# Substitutions in a nanobody against pyridoxamine 5'-phosphate oxidase

The target is pyridoxamine 5'-phosphate oxidase from Prauserella, or possibly one domain of it. Its site combines helix, strand and loop, with hydrophobic side chains lying among charged ones.

Target sequence: MSDADIRRIDELSTSAALRLLGTVSFGRVAFTLHALPAIRPATHVLDEGDVIIRSHSGSELNSAVGQIVAYEAGVISPEDHLGWSVSVTGKAELVSGSAAERCELLLRPWSGLRPGALIRIPPEFVSGYALRNGTP

Starting nanobody: QVQLVESGGGLVQVGGSLRLSCVVSGSNFENSFVGWYRQAPGKRREMVADILLDDSIDYAGSVKGRFTISRDNAKKTSYLQMNNVKPEDTGVYYCRLLGAEFYWGQGTQVTVSS

Backbone model:
């Protein structure tokens, strides 16, 4: 059996996972909306160790404030499906004060859309996985 | 944009050594998985060595103990030191960057002569 025919999933350390998350700016947030699970696209930055997100699909994400939510971003190669996925779980909070000022400049609204709230997700639980070619 | 430029390939005698380099420009190199792959004629491209973000290293069984992968984040360069080469090491060697971006180099030929 050649190494090229084996796929495996390796767990990433918390620090490696957060470093990867910081290399991209787009993901999806999972939360409860009208008593059902919902997933919505969002953009993010890392600020002072927290994940700061903004939704570009209207005000639905405002209802996530106060919930435990999950934010996931990842990159999967379409050619060989290798890549990584990182999720951060924490209690969603509104961003205010100096953090809001910093993050507003970094998370500019898409043209033509009303900006959603800036939401902080402290990384209370972080999981990350690398999809790689196999081991012996 | 992002470029991966391999160098150091060529003809090497059995038992000899060769060092491949891959210089990366225009990317967040330090926050990417870096690897070397190879493809012999008529065979699939196979992993040779990878460096993970926690600096752990993985080698294909066929090269373990003979090849060494390393990286220099300041120079945005990945290296593959090939020692005690064998005829089955002949092939095109590609560097790969996997992080926010997916890139293959164009490859550098290594030919092991007896």
């Amino acid at each position: 059996m050649s190494d090229a025919d084996i796929r495996r999933i390796d767990e990433l350390s918390t620090s490696a996972a957060l470093r990867l998350l910081g290399t991209v700016s787009f993901g999806r947030v999972a939360f409860t909306l009208h008593a059902l699970p919902a997933i919505r696209p969002a953009t993010h930055v890392l600020d002072e160790g927290d994940v700061i997100i903004r939704s570009h699909s209207g005000s639905e994400l405002n209802s996530a404030v106060g919930q435990i939510v999950a934010y996931e971003a990842g990159v999967i190669s379409p050619e060989d499906h290798l890549g990584w996925s990182v999720s951060v779980t924490g209690k969603a909070e509104l961003v205010s004060g100096s953090a809001a000022e910093r993050c507003e400049l970094l998370l500019r609204p898409w043209s033509g859309l009303r900006p959603g709230a800036l939401i902080r997700i402290p990384p209370e639980f972080v999981s990350g996985y690398a999809l790689r070619n196999g081991t012996p | 944009q992002v470029q991966l430029v391999e160098s150091g390939g060529g003809l090497v005698q059995v038992g000899g050594s060769l060092r491949l380099s891959c210089v990366v420009s225009g990317s967040n190199f330090e926050n990417s998985f870096v690897g070397w792959y190879r493809q012999a004629p008529g065979k699939r491209r196979e992993m040779v060595a990878d460096i993970l973000l926690d600096d752990s290293i993985d080698y294909a069984g066929s090269v373990k103990g003979r090849f060494t992968i390393s990286r220099d984040n300041a120079k945005k360069t990945s290296y593959l030191q090939m020692n005690n080469v064998k005829p089955e090491d002949t092939g095109v060697y590609y560097c790969r960057l996997l992080g926010a971006e997916f890139y293959w180099g164009q490859g550098t030929q290594v030919t092991v002569s007896s």

All structures and binding effects here are computed, not measured, and may be mistaken. Numbering runs sequentially along each chain rather than by an antibody scheme. Residues are the binder's unless marked as the target's. Each trial alters the template, the best design so far, and is compared with it.

## Trial 1

Problem: What does N31Y do in CDR1?

Solution: N31Y gives a poorer predicted binder. N31 hydrogen-bonds to target R19 and rests against target T23, while the variant has no reliable pose. The ring may be too bulky here.

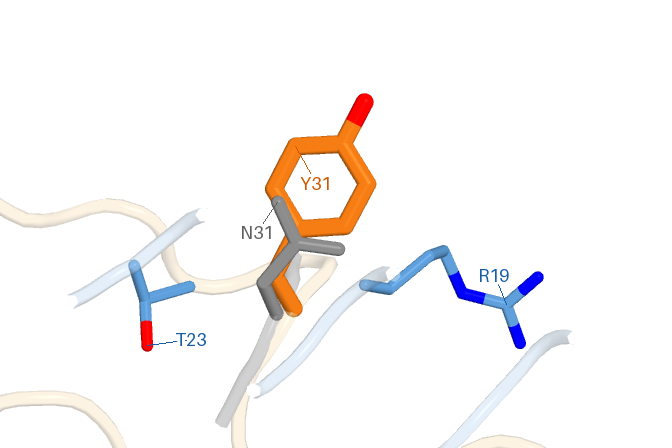
N31Y beside target R19 and T23, with the old side chain gray, the new one orange and target residues blue. In every panel, a dashed line is a polar contact in that particular model; the discussion ignores those that don't recur across predictions.

## Trial 2

Problem: How does G99I fare in CDR3?

Solution: G99I is disfavored by the calculation. The backbone of G99 hydrogen-bonds to target W84, and the variant cannot be placed with confidence. A branched side chain may obstruct that close approach.

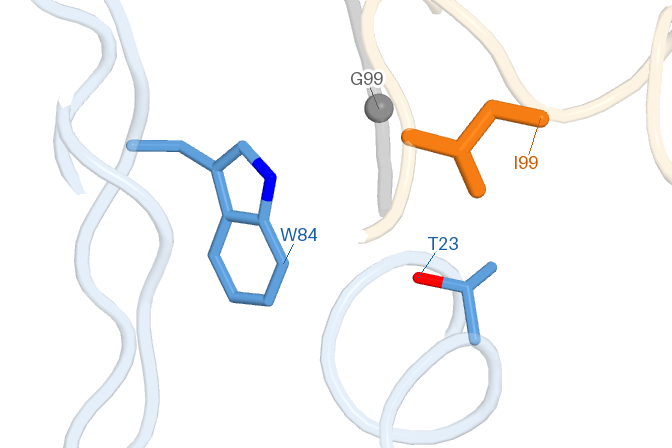
G99I with target T23 and W84.

## Trial 3

Problem: What follows from L98F in CDR3?

Solution: L98F comes out far ahead in the prediction and becomes the template. Leucine lies against target G83, whereas phenylalanine meets target L82, plausibly burying more hydrophobic surface. Elsewhere, L52 reaches target A130 and S56 hydrogen-bonds to target R132, although L53 loses its backbone bond to target R19.

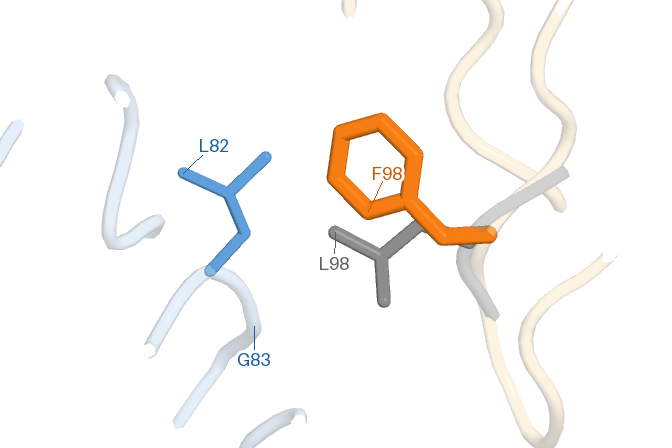
L98F with target L82 and G83.

## Trial 4

Problem: How does L53G affect CDR2?

Solution: L53G is predicted to destabilize the complex. Leucine covers target A16, R19 and L20, but glycine only grazes the arginine, probably leaving this helix face exposed. Contacts from F33 to target A130 and from F102 to target I76 also disappear.

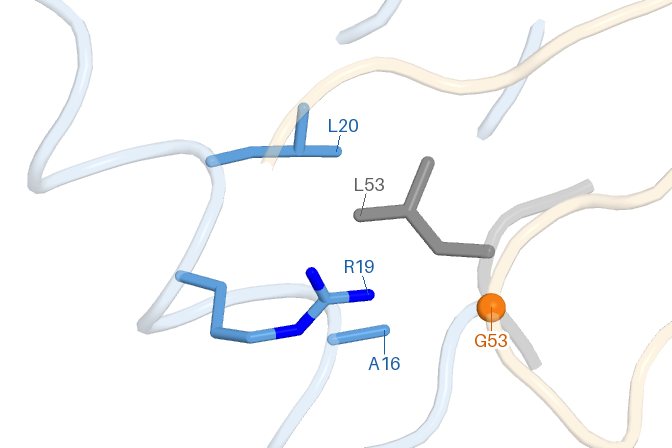
L53G with target A16, R19 and L20.

## Trial 5

Problem: What does E30D+D50E+D54Q do across CDR1 and CDR2?

Solution: The combination is far inferior by the score, with no dependable pose. In the template, E30's backbone bonds to target R19, D50 forms a salt bridge with target R132, and D54 brushes target S13 and A16. This trial cannot separate the three effects.

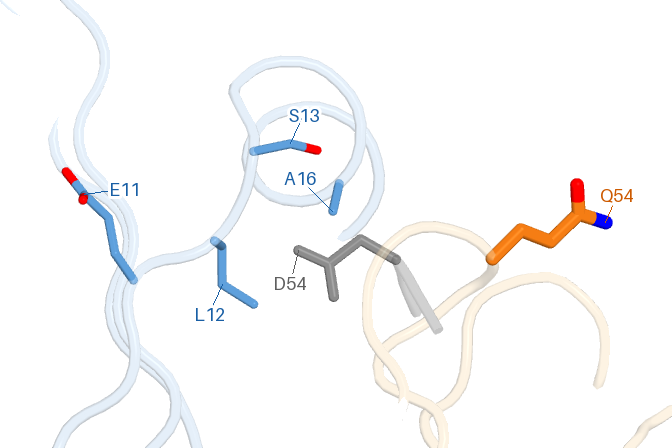
D54Q with target E11, L12, S13 and A16.

## Trial 6

Problem: How does CDR3 respond to R96F+G99V+F102Y?

Solution: This variant falls far behind in the prediction, and its placement is uncertain. Phenylalanine cannot replace R96's salt bridge with target D80. Valine may crowd G99's backbone bond to target W84, and tyrosine adds a hydroxyl where F102 meets target V75, I76 and S77. Any of these could contribute.

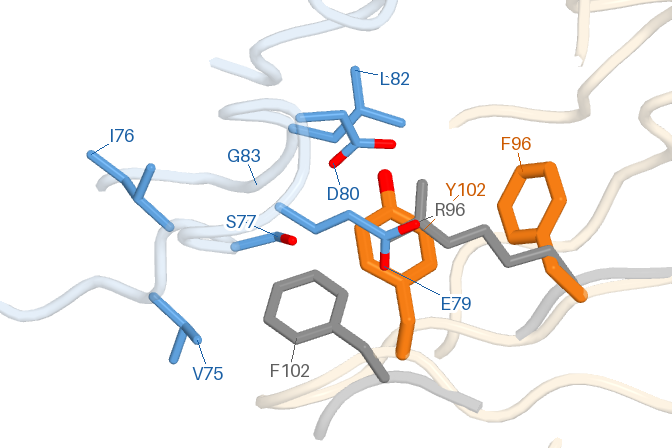
F102Y and R96F, laid onto the template's pose, with target V75, I76, S77, E79 and D80.

## Trial 7

Problem: What does F102T do in CDR3?

Solution: F102T makes a much poorer predicted binder. The ring lies across target V75, I76 and S77, while threonine keeps no consistent contact. R96 gains packing against target L82, but this apparently cannot replace the broad hydrophobic cover.

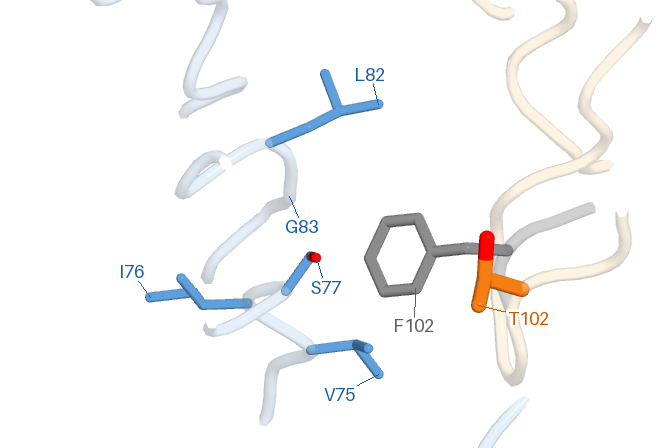
F102T with target V75, I76 and S77.

## Trial 8

Problem: How does L52I+I57L+D58E fare in CDR2?

Solution: It is about level by the score, so the template stays. I52 keeps leucine's contact with target R132 but misses target A130, and position 57 still only skims that arginine. E58 preserves the salt bridge D58 now makes with target R8 and adds a hydrogen bond to target T135. Small gains and losses may cancel.

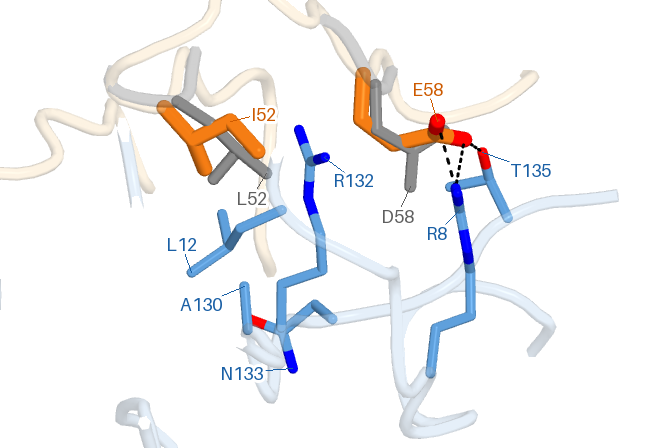
D58E and L52I with target R8, A130, R132 and T135.

## Trial 9

Problem: What happens with F98Y in CDR3?

Solution: F98Y leaves the prediction essentially unchanged and is not kept. Tyrosine gives up the packing on target L82 and only brushes target R132, while L52 loses target A130. The contacts do not explain why this costs so little.

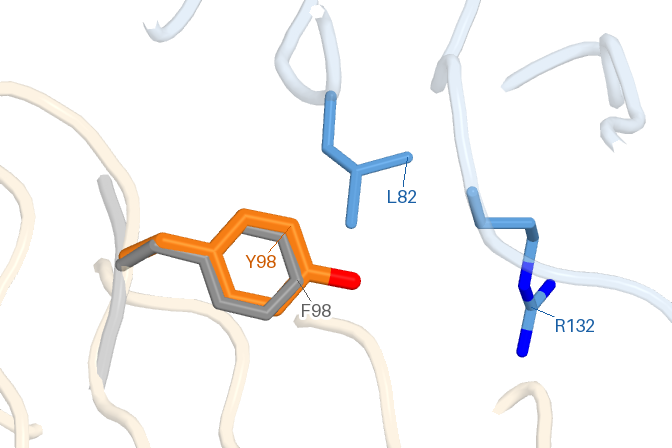
F98Y with target L82 and R132.

## Trial 10

Problem: What does N28Y+L52K+R96K do across all three CDRs?

Solution: The calculation strongly disfavors it and finds no trustworthy pose. In the template, N28 grazes target T23, L52 rests on target A130 and R132, and R96 pairs with target D80. K52 could repel target R132, but no substitution is isolated.

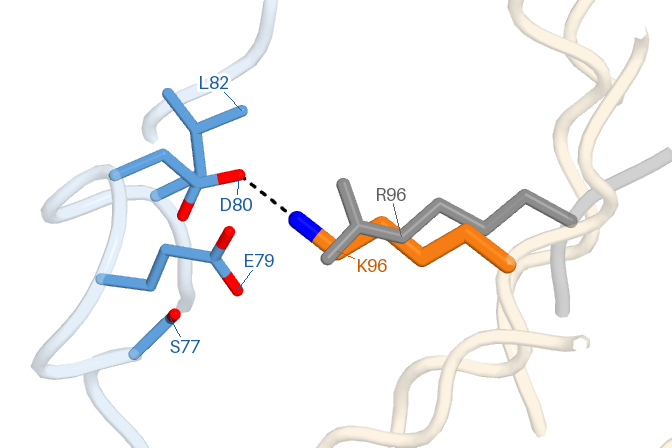
R96K with target S77, E79, D80 and L82.

## Trial 11

Problem: How does L52Y+A100Q+F102Y fare in CDR2 and CDR3?

Solution: It is predicted to destabilize the complex greatly, and no clear pose emerges. All three side chains grow at packed positions: 52 against target A130 and R132, 100 against target T23, and 102 against target V75, I76 and S77. Crowding is plausible at any of them.

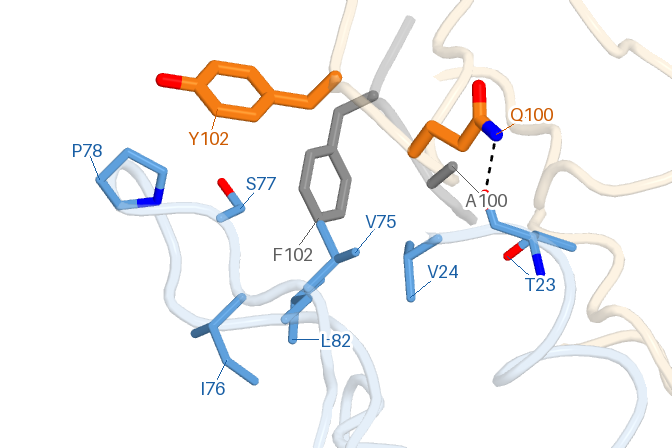
F102Y and A100Q with target T23, V75, I76 and S77.

## Trial 12

Problem: What is the effect of D50N in CDR2?

Solution: D50N is far inferior by the score and has no reliable placement. Asparagine is similar in size but cannot form D50's salt bridge with target R132. In this template, either the lost charge or the amide's different hydrogen bonding may be responsible.

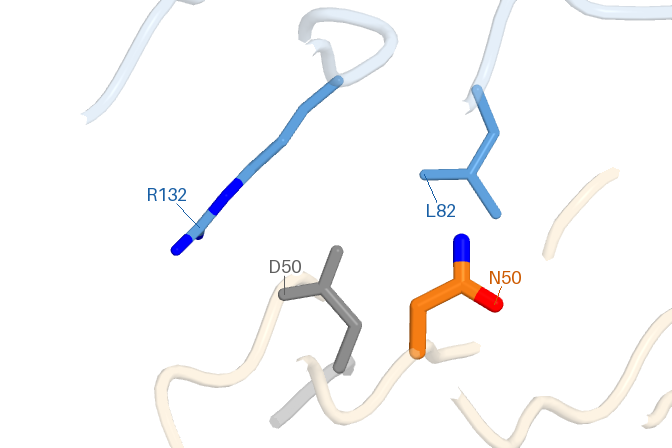
D50N with target L82 and R132.

## Trial 13

Problem: What does E30D do alone in CDR1?

Solution: E30D comes out behind in the prediction. The backbone bond to target R19 survives, and F102 gains target L82. However, F33 loses target W84, L52 loses target A130, and S56 loses its hydrogen bond to target R132. The shorter acid may subtly shift the whole binder.

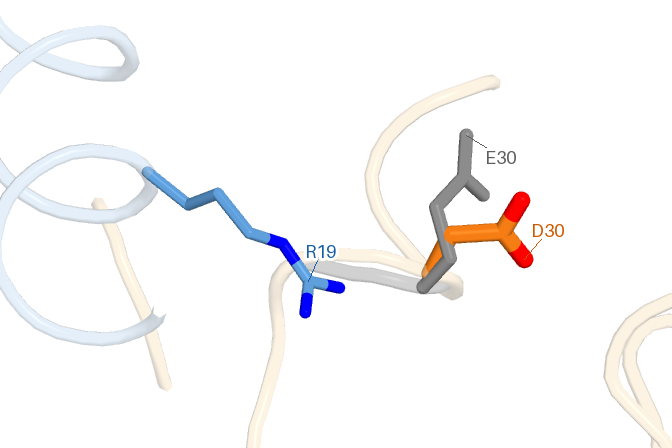
E30D with target R19.

## Trial 14

Problem: How does D58S fare in CDR2?

Solution: D58S yields a better predicted binder and is the new template. The salt bridge with target R8 gives way to hydrogen bonds with target R8 and R132. Y59's backbone and K64 both bond to target T135, and D54 settles against target A16, though L52 loses target A130. The smaller side chain may allow a closer fit.

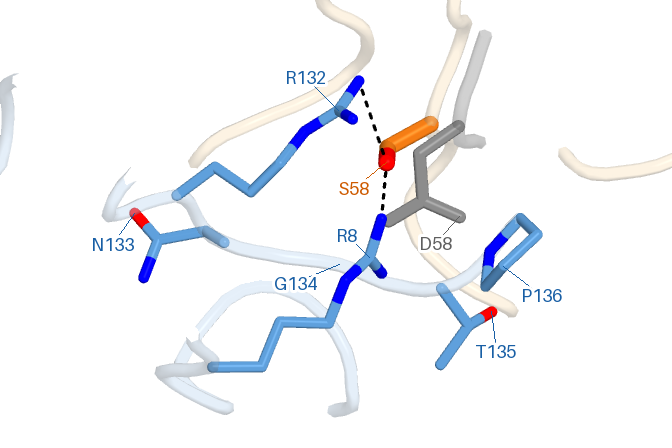
D58S with target R8, R132 and T135.

## Trial 15

Problem: What follows from F33L in CDR1?

Solution: F33L is disfavored by the calculation. Phenylalanine spans target L20, W84 and A130, whereas leucine reaches only the first. Hydrophobicity alone seems insufficient without the ring's breadth.

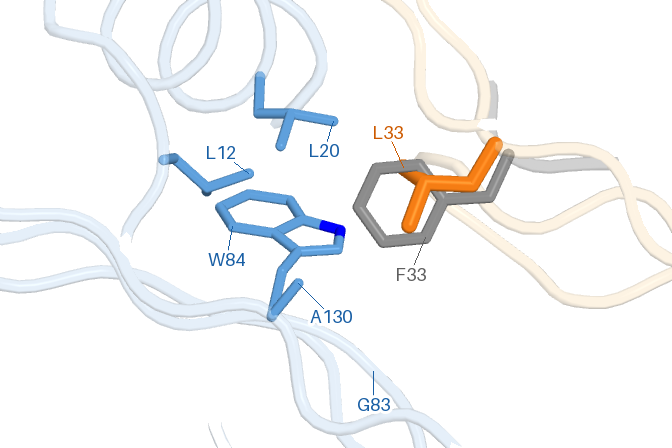
F33L with target L20, W84 and A130.

## Trial 16

Problem: What does D50S+L53P+S56N do in CDR2?

Solution: The combination is superior by the score and becomes the template. S50 replaces the salt bridge to target R132 with a hydrogen bond, and N56 keeps serine's backbone and side-chain bonds to that arginine. P53 leaves target A16 but still covers target R19 and L20, restoring the backbone bond to target R19.

N28 and N31 gain packing on target T23 and R19, respectively. F33 trades target L20 and A130 for target G83, and framework M47 loses target G134. Proline may steady the loop, but no single substitution can be credited. In this setting, position 50 evidently needs no charge.

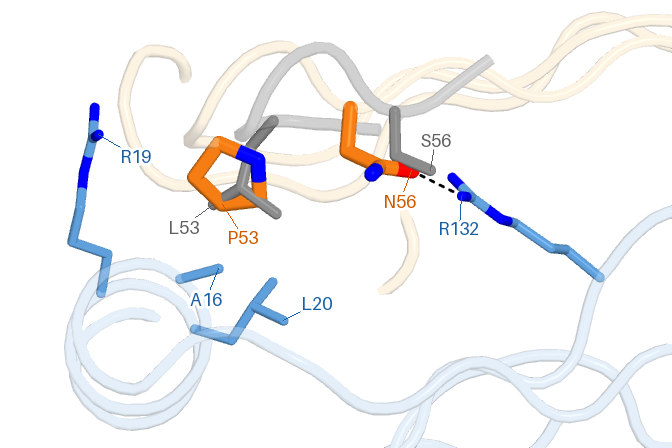
L53P and S56N with target A16, R19, L20 and R132.

## Trial 17

Problem: How does L52Y fare alone in CDR2?

Solution: L52Y drops far behind in the prediction, with no dependable pose. Leucine fits among target L12, A130 and R132, a space that probably accepts isoleucine but not a large ring.

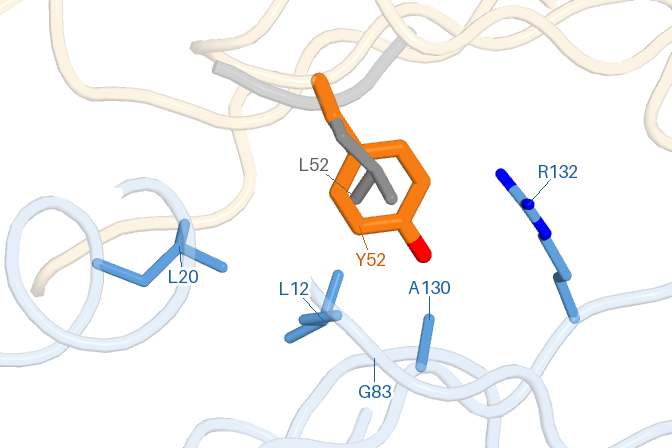
L52Y with target L12, A130 and R132.

## Trial 18

Problem: What does N31S do in CDR1?

Solution: N31S is a much poorer predicted binder. Serine still touches target R19 but loses asparagine's hydrogen bond to it, and E30's backbone bond goes too. Together with N31Y, this suggests that the amide has the appropriate reach and size.

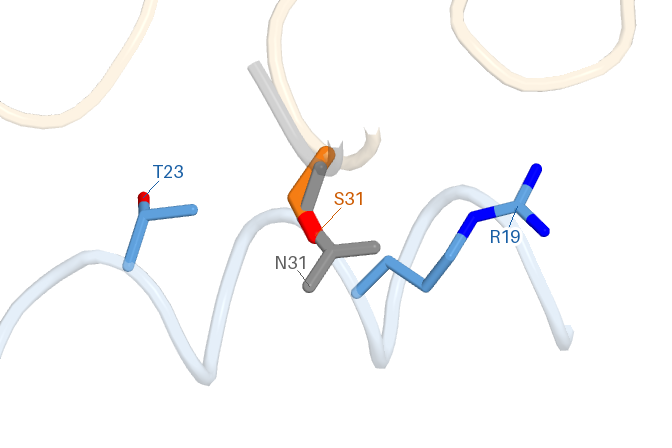
N31S with target R19 and T23.

## What the target wants

The best design, from trial 16, carries D50S+L53P+S56N+D58S+L98F. It comes out far ahead of the start in the prediction, with a confidently modelled interface.

Final nanobody: QVQLVESGGGLVQVGGSLRLSCVVSGSNFENSFVGWYRQAPGKRREMVASILPDDNISYAGSVKGRFTISRDNAKKTSYLQMNNVKPEDTGVYYCRLFGAEFYWGQGTQVTVSS

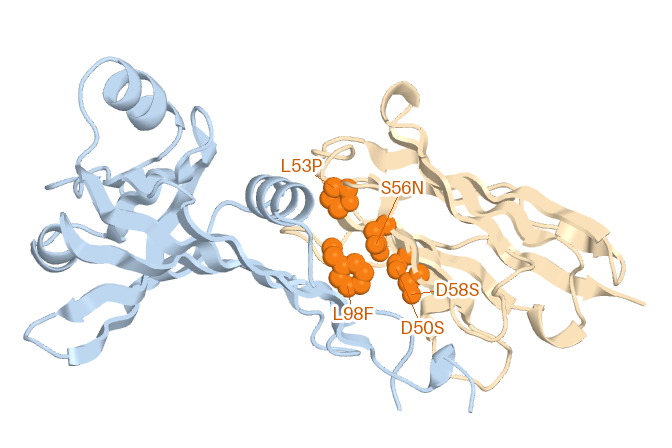
The final complex, with the target pale blue, the binder pale orange and side chains that differ from the start as orange spheres.

The predictions favor aromatic rings at three positions. In the final design, F33 lies against target G83, W84 and R132, F98 against target V75, L82 and G83, and F102 against target V75, I76 and S77. Tyrosine also serves at 98.

Around target R19, they favor E30, the amide of N31, and leucine or proline at 53. Around target R132, they favor a medium aliphatic residue at 52 and small polar groups, with S58 helping alone and S50 and N56 accepted alongside P53. R96, now paired with target E79, is replaced only in combinations, so its importance remains uncertain.

By the calculation, the changes to avoid are added bulk at 31, 52 or 99, smaller side chains at 30, 31, 33 or 102, glycine at 53, and asparagine at 50.